Designing a minibinder against a Pseudomonas immunity protein 30 domain-containing protein

The binder covers a largely helical surface of this Pseudomonas protein, where aromatic and aliphatic side chains lie among charged ones, many of them acidic. All structures and outcomes here are model predictions, untested by experiment.

Target sequence: MKFSYDLLFGLPDEKIALFCLLGAQRMEGIYDKFCKKYLDGVNANSDALRELFELLEGGGKSRLELIYNRVYSAIPDTEDYDDELADQAQCAIISTSYCISYLVEKNREMARFAVEKIFDAIDVLGEDVGMFIAAEVSWCEELINDLSAADLSDNAFVECLVVRNLGHSIPVV

Starting binder, 64 residues: SLRERLEELDADELLAFAQASGDAETIQQIIEYFLRKNRGHPGKMTPKMRRFYEKMREAYEEAA

The two are predicted to dock like this:
């Protein structure tokens, strides 16, 4: 089963941005486990995602460069850890970095890379990931369908999507 | 298109395509795509992706 990027790119830019942020959000638990194990301190990925969701609610974009620099600095080099958790966490926070790049550039390649990092994070789980890939593709298609009909000014609807999205989190190694 | 193939093929298929191609420009475009996907740095690749990247560089050297 393969995800159709043509479906995603049928959405307007603001819905593409939300889709990518929801994708990065599904990986938040991966980076959280990583930073609890290795980084004893501030979770740059979760901090960034919180700020980015606030920006979509109508915040100015003047802080995007600062947010990007903090996220980029927190991307682990996987050779430093010898741990599949670090490999998976790298995928998670790189996805967040591409969400920021999409908000800055409105370049669809950035959105594609953000989503591809979700599937890269699944690949870290090892062999026989077909069921996890299928589940992610199925949720992505459902989410695109819901976003297609959405009025993003409807806060209750958006909050419901976020709650539902957390039920589809990417498994942590 | 090459971009479509880059986005549809897995790493093993891309390596086979690159080796069969023998075209340095095509191989270089594959290398550049993987760099762009990983913030331009091999250290930001998973170990599996880095091994693929290194094999692509070898294929480039043979074709160039």
């Amino acid at each position: 089963m393969k995800f159709s990027y043509d479906l995603l790119f049928g959405l307007p830019d603001e819905k593409i941005a939300l889709f990518c942020l929801l994708g990065a959000q599904r990986m938040e638990g991966i980076y959280d486990k990583f930073c609890k194990k290795y980084l004893d301190g501030v979770n740059a990925n979760s901090d960034a995602l919180r700020e980015l969701f606030e920006l979509l609610e109508g915040g100015g974009k003047s802080r995007l460069e600062l947010i990007y620099n903090r996220v980029y600095s927190a991307i682990p080099d996987t050779e430093d850890y010898d741990d599949e958790l670090a490999d998976q966490a790298q995928c998670a926070i790189i996805s967040t970095s591409y969400c920021i790049s999409y908000l800055v550039e409105k370049n669809r390649e950035m959105a594609r890379f953000a989503v591809e990092k979700i599937f890269d994070a699944i690949d870290v789980l090892g062999e026989d990931v077909g069921m996890f890939i299928a589940a992610e593709v199925s949720w992505c298609e459902e989410l695109i369908n819901d976003l297609s009909a959405a009025d993003l000014s409807d806060n209750a609807f958006v909050e419901c999507l976020v709650v539902r999205n957390l039920g589809h989190s990417i498994p942590v190694v | 298109s090459l971009r479509e193939r880059l986005e549809e093929l897995d790493a093993d298929e891309l390596l086979a395509f690159a080796q069969a191609s023998g075209d340095a420009e095509t191989i270089q475009q594959i290398i550049e795509y993987f760099l762009r996907k990983n913030r331009g740095h091999p250290g930001k690749m998973t170990p599996k992706m880095r091994r693929f990247y290194e094999k692509m560089r070898e294929a480039y050297e043979e074709a160039a």

At the start, the binder's third helix lies against target Phe113 and Glu116. The following loop passes target Tyr72, Ile94 and Tyr98, and the fourth helix meets target Glu79, Asp87 and Asp123. Each round makes replacements in the current lead, initially this starting binder, and is judged against it.

Round 1. With p.Tyr33Phe, the modelled interaction gets weaker. Binder Tyr33, in the third helix, packs against target Phe113 and hydrogen-bonds to Glu116. Phenylalanine lacks the hydroxyl for that bond, but the variant cannot be placed reliably, so the cause remains uncertain.

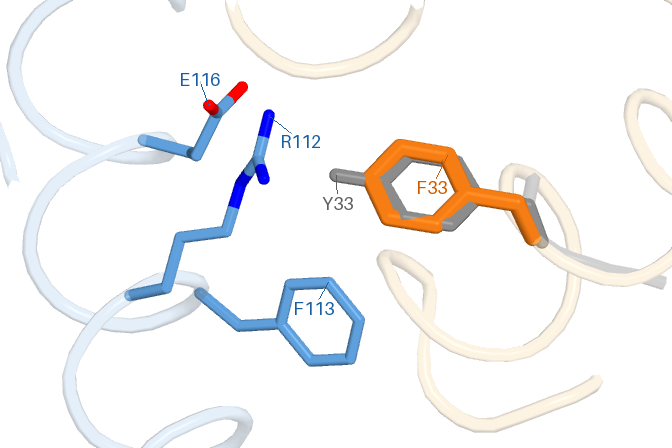
p.Tyr33Phe beside target Arg112, Phe113 and Glu116, with the old side chain gray, the new one orange and target residues blue. Each close-up shows one of several predicted models, with close polar atoms joined by dashes; the text follows the consensus of the predictions, so the two can differ.

Round 2. The loop replacement p.Arg39Ala is computed to be unfavorable. The arginine hydrogen-bonds to target Tyr68 and Ser101 and lies against Tyr68, Tyr72, Ile94 and Tyr98. Alanine makes backbone hydrogen bonds to target Tyr72 and Tyr98 but packs only against Ile94, probably leaving this hydrophobic patch underfilled.

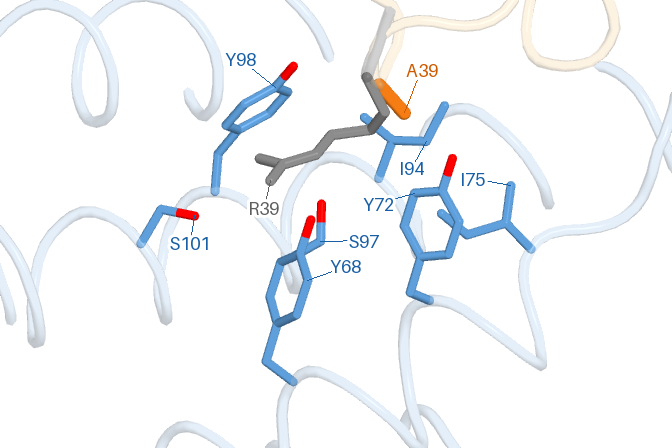
p.Arg39Ala among target Tyr68, Tyr72, Ile94, Tyr98 and Ser101.

Round 3. p.Arg39Leu/p.Pro47Arg makes the modelled interaction much stronger and becomes the current lead. Leucine gives up arginine's side-chain hydrogen bonds but still packs against target Tyr72, Ile94 and Tyr98, a natural setting for a nonpolar group. In the fourth helix, where proline simply rests on target Asp87, arginine forms a salt bridge with it and hydrogen-bonds to the backbone of target Thr78, Tyr81 and Asp83. Either replacement, or both, could account for the gain.

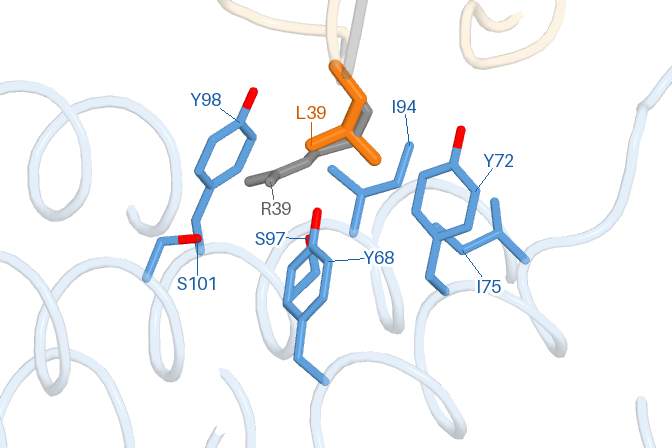
p.Arg39Leu with target Tyr68, Tyr72, Ile94 and Tyr98.

Round 4. After p.Lys37His/p.Asn38Phe, the modelled interaction is much weaker. Binder Lys37, at the end of the third helix, forms salt bridges with target Glu116 and Asp120; the shorter, mostly neutral histidine manages a hydrogen bond to Glu116 but neither bridge. Phenylalanine loses the asparagine's hydrogen bond to target Lys117 and only grazes the surface. Both losses plausibly contribute.

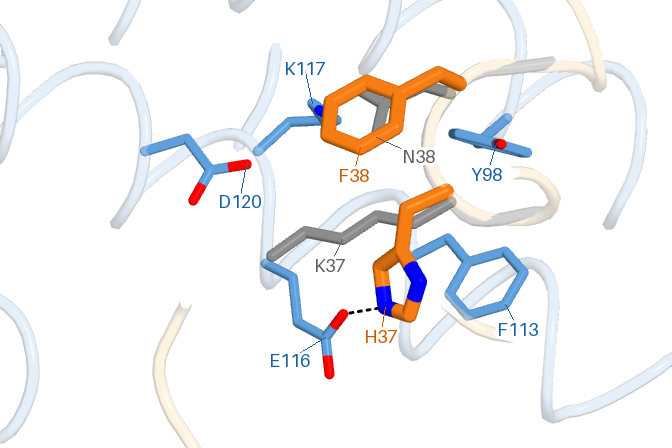
p.Lys37His/p.Asn38Phe near target Tyr98, Phe113, Glu116, Lys117 and Asp120.

Round 5. p.Gly43Ser is computed to be favorable and is carried forward. Both glycine and serine hydrogen-bond through their backbone to target Gln90, and a few contacts elsewhere disappear, including that between binder Tyr33 and target Glu116. The contacts do not explain the gain, though serine may restrain a flexible loop.

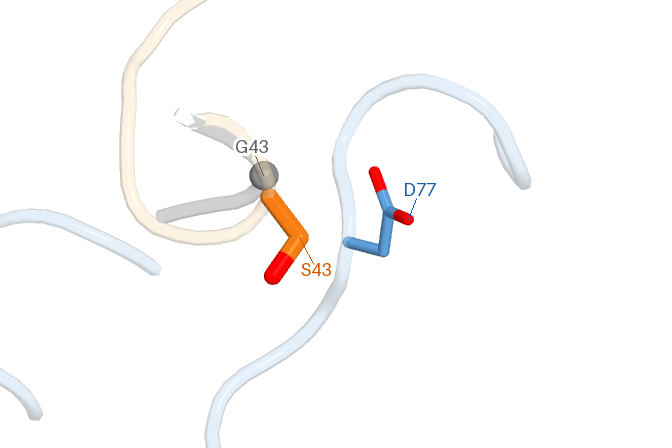
p.Gly43Ser with target Asp77.

Round 6. For p.Asn38Ser/p.Arg47Asn, the computed effect is strongly unfavorable. Serine fails to keep the hydrogen bond to target Lys117. Asn47 in the binder hydrogen-bonds to target Thr78, but the salt bridge to Asp87 and the bonds to the Tyr81 and Asp83 backbone are gone. Both new side chains may be too short, although their effects cannot be separated.

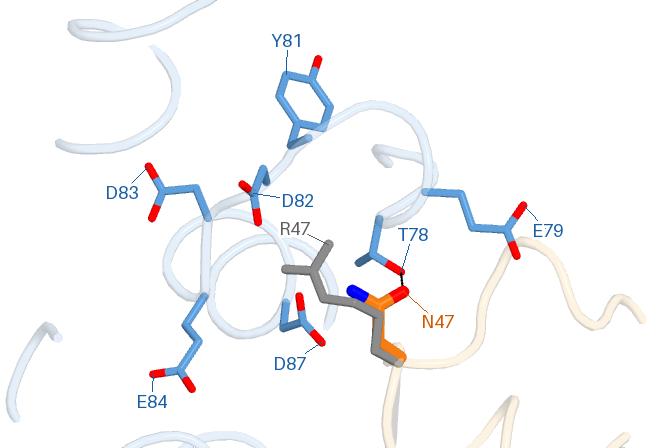
p.Arg47Asn near target Thr78, Tyr81, Asp83 and Asp87.

Round 7. The single replacement p.Arg47Asp greatly weakens the modelled interaction. Aspartate keeps the backbone hydrogen bond to target Asp87, but loses all of arginine's side-chain contacts and puts a negative charge beside that carboxylate. This suggests that the site prefers a positive hydrogen-bond donor, which can serve both the acid and the nearby backbone carbonyls.

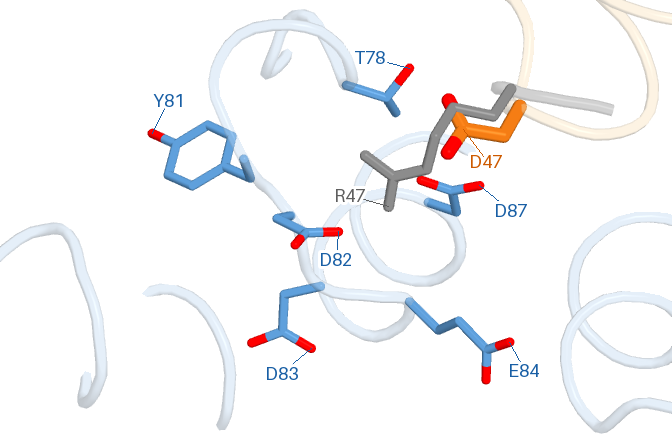
p.Arg47Asp among target Thr78, Tyr81, Asp83, Glu84 and Asp87.

Round 8. p.Arg36Trp/p.Leu39Ile is computed to be highly unfavorable. In the third helix, tryptophan packs against target Glu109, Met110 and Phe113 but sacrifices arginine's salt bridge to Glu109. Isoleucine touches the same target residues as leucine. The lost charge pair is the visible suspect, but isoleucine's different branching could also be costly.

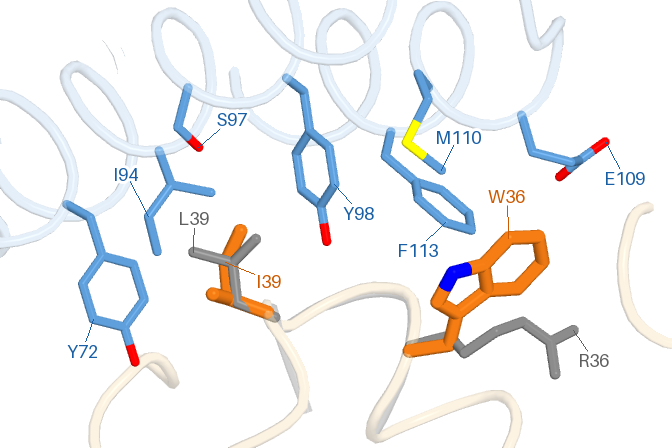
p.Arg36Trp/p.Leu39Ile against target Tyr72, Ile94, Tyr98, Glu109, Met110 and Phe113.

Round 9. The modelled interaction gets stronger with p.Lys37Arg/p.Arg50Lys, and this design becomes the current lead. By now binder Lys37 bridges only to target Glu116; arginine reaches both Glu116 and Asp120, as suits its broad charged tip, and adds a backbone hydrogen bond to Tyr98. In the fourth helix, lysine preserves the salt bridges to target Asp77 and Glu79, trading packing against Glu79 for a hydrogen bond to Thr78. Neither replacement is tested alone.

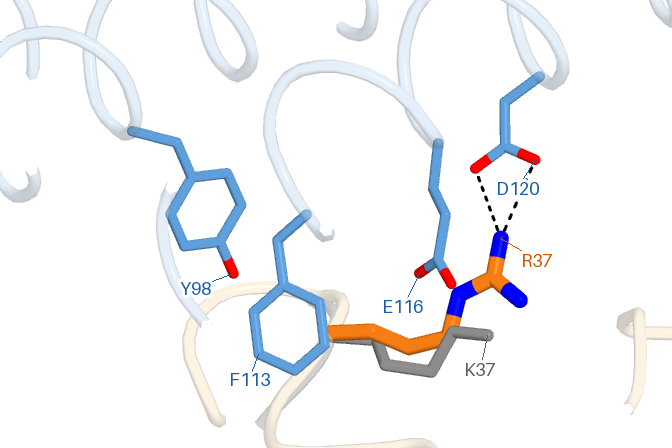
p.Lys37Arg with target Tyr98, Phe113, Glu116 and Asp120.

Round 10. p.Leu9Phe/p.Lys50Gln weakens the modelled interaction. Binder position 9, in the first loop, only brushes target Lys2 with either side chain. Glutamine keeps the hydrogen bond to target Thr78 but cannot form salt bridges with Asp77 and Glu79, making the missing charge the likelier cause.

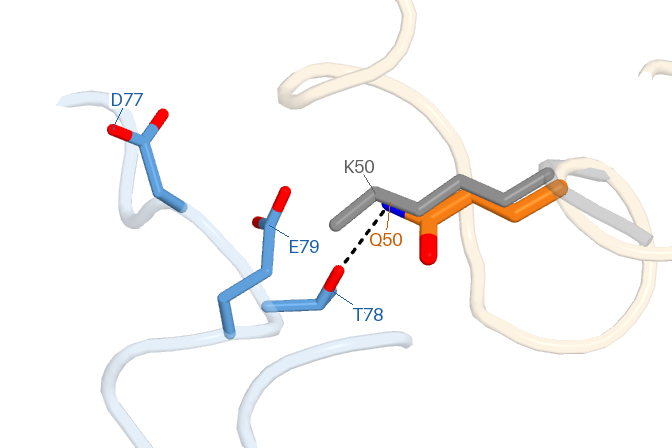
p.Lys50Gln beside target Asp77, Thr78 and Glu79.

Round 11. The pair p.Arg47Gln/p.Lys50Arg is computed to be unfavorable. Glutamine hydrogen-bonds to target Asp87 and packs against it, but lacks the salt bridge and the bonds to the Thr78, Tyr81 and Asp83 backbone. Binder Arg50 retains both of lysine's salt bridges, so the loss probably arises at position 47.

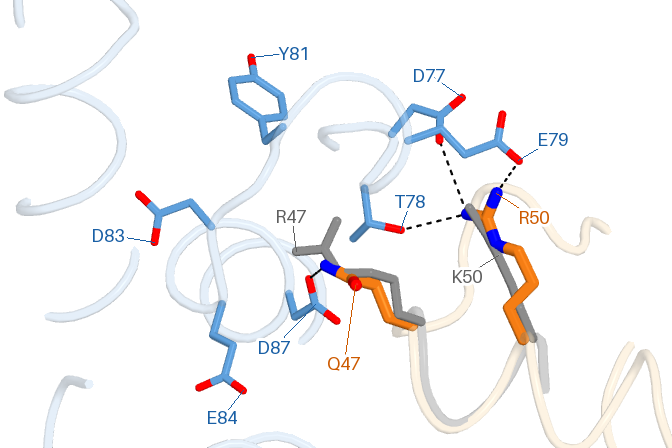
p.Arg47Gln/p.Lys50Arg near target Asp77, Thr78, Glu79, Tyr81, Asp83 and Asp87.

Round 12. With p.Lys44Val/p.Thr46Asn, the modelled interaction gets far weaker. In the current lead's loop, Lys44 lies along target Tyr72 and Ile75, while Thr46 rests on target Asp87 and hydrogen-bonds through its backbone to Gln90. The variant has no dependable predicted position on the target, so its contacts cannot tell us which replacement does the harm.

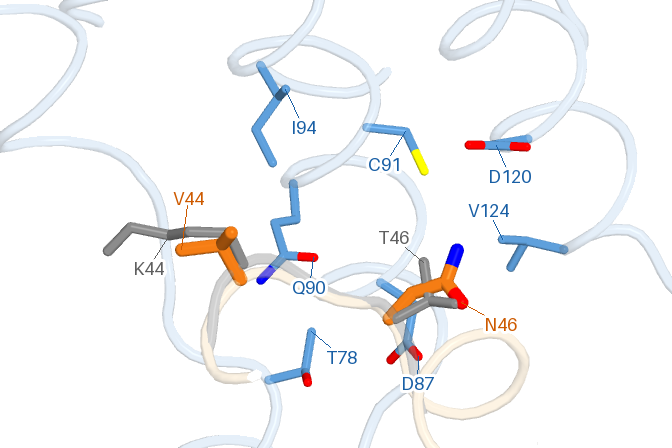
p.Lys44Val/p.Thr46Asn with target Thr78, Asp87, Gln90 and Ile94.

Round 13. The computed effect of p.Glu7Leu/p.Lys44Arg is unfavorable. In the first helix, leucine still packs against target Arg112 but loses glutamate's salt bridge and backbone hydrogen bond to it. Arginine, like lysine, lies against target Tyr72 and Ile75. Losing polar contact with Arg112 may matter, though the bulkier arginine could also be responsible.

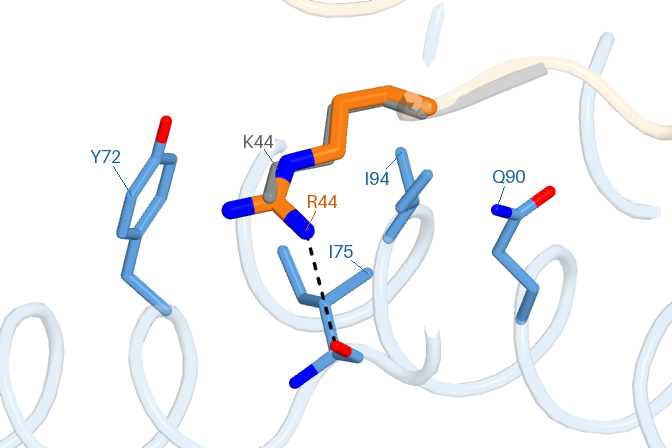
p.Lys44Arg beside target Tyr72, Ile75, Gln90 and Ile94.

Round 14. p.Glu7Gln/p.Lys50Arg leaves the modelled interaction essentially unchanged, and the current lead stays. Glutamine loses the salt bridge to target Arg112 but keeps the packing and backbone hydrogen bond, and removes a like-charge approach to target Glu109. Arginine again bridges to target Asp77 and Glu79. Unless the two effects cancel, the salt bridge at binder position 7 is dispensable and either basic residue serves at 50.

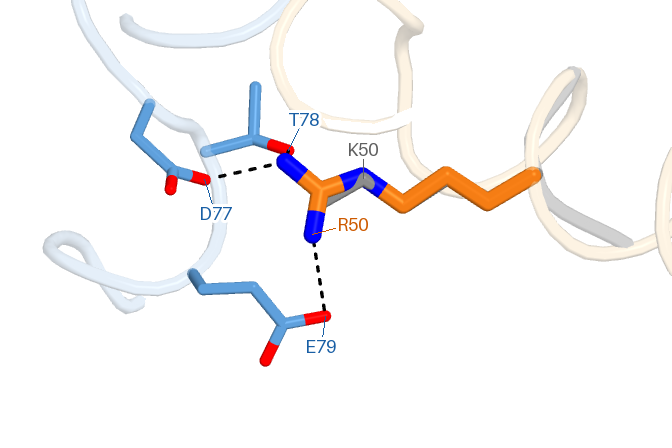
p.Lys50Arg with target Asp77, Thr78 and Glu79.

Round 15. Under p.Glu13Phe, the modelled interaction gets weaker. Binder Glu13, in the second helix, forms a salt bridge with target Lys2, whereas phenylalanine finds no lasting partner. The backbone hydrogen bond from binder Glu7 to target Arg112 also disappears. A charge pair seems more useful at this edge than an exposed ring.

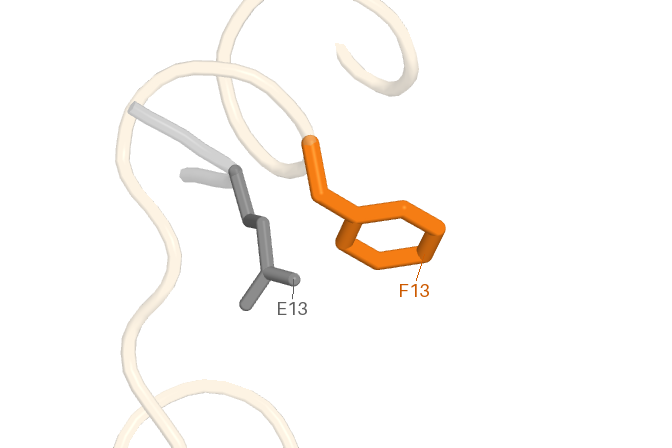
p.Glu13Phe, with the old binder laid onto the new pose and no target residue close enough to draw.

Round 16. p.Leu39Val is computed to be unfavorable. Valine contacts the same target residues, Tyr72, Ile94 and Tyr98, while binder Arg37 loses its backbone hydrogen bond to Tyr98. The shorter side chain, branched close to the backbone, probably fills the patch less well, in keeping with the alanine and isoleucine variants.

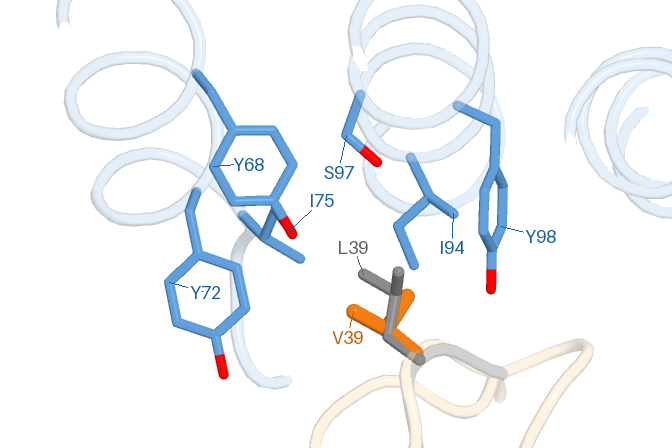
p.Leu39Val among target Tyr68, Tyr72, Ile94 and Tyr98.

The best design is that of round 9, carrying p.Lys37Arg/p.Arg39Leu/p.Gly43Ser/p.Pro47Arg/p.Arg50Lys. Its modelled interaction is much stronger than the starting binder's, and its interface is predicted with confidence.

Final binder: SLRERLEELDADELLAFAQASGDAETIQQIIEYFLRRNLGHPSKMTRKMKRFYEKMREAYEEAA

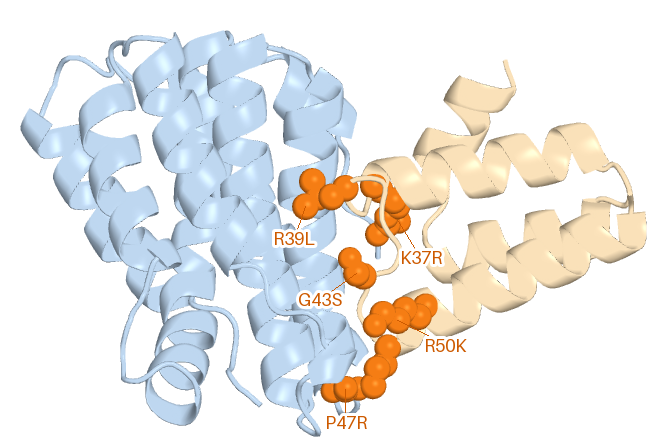
The whole final complex, with the target pale blue, the binder pale orange and side chains that differ from the start as orange spheres.

The predictions favor a binder that combines hydrophobic packing with long, positive side chains reaching the target's acids. At binder position 39, leucine suits the patch of target Tyr72, Ile94 and Tyr98. Arginine is favored at 47, for target Asp87 and the nearby backbone, and at 37, for Glu116 and Asp120. Position 50 appears to take lysine or arginine against target Asp77 and Glu79.

The predictions also favor serine at binder position 43 and keeping Tyr33 against target Phe113 and Glu13 opposite target Lys2. On the evidence of paired replacements only, they support retaining binder Arg36, Asn38, Lys44 and Thr46, with glutamate or glutamine at 7. They disfavor small side chains at 39, neutral ones at 47 or 50, aromatic rings in place of salt bridges and, especially, an acid at 47 facing target Asp87.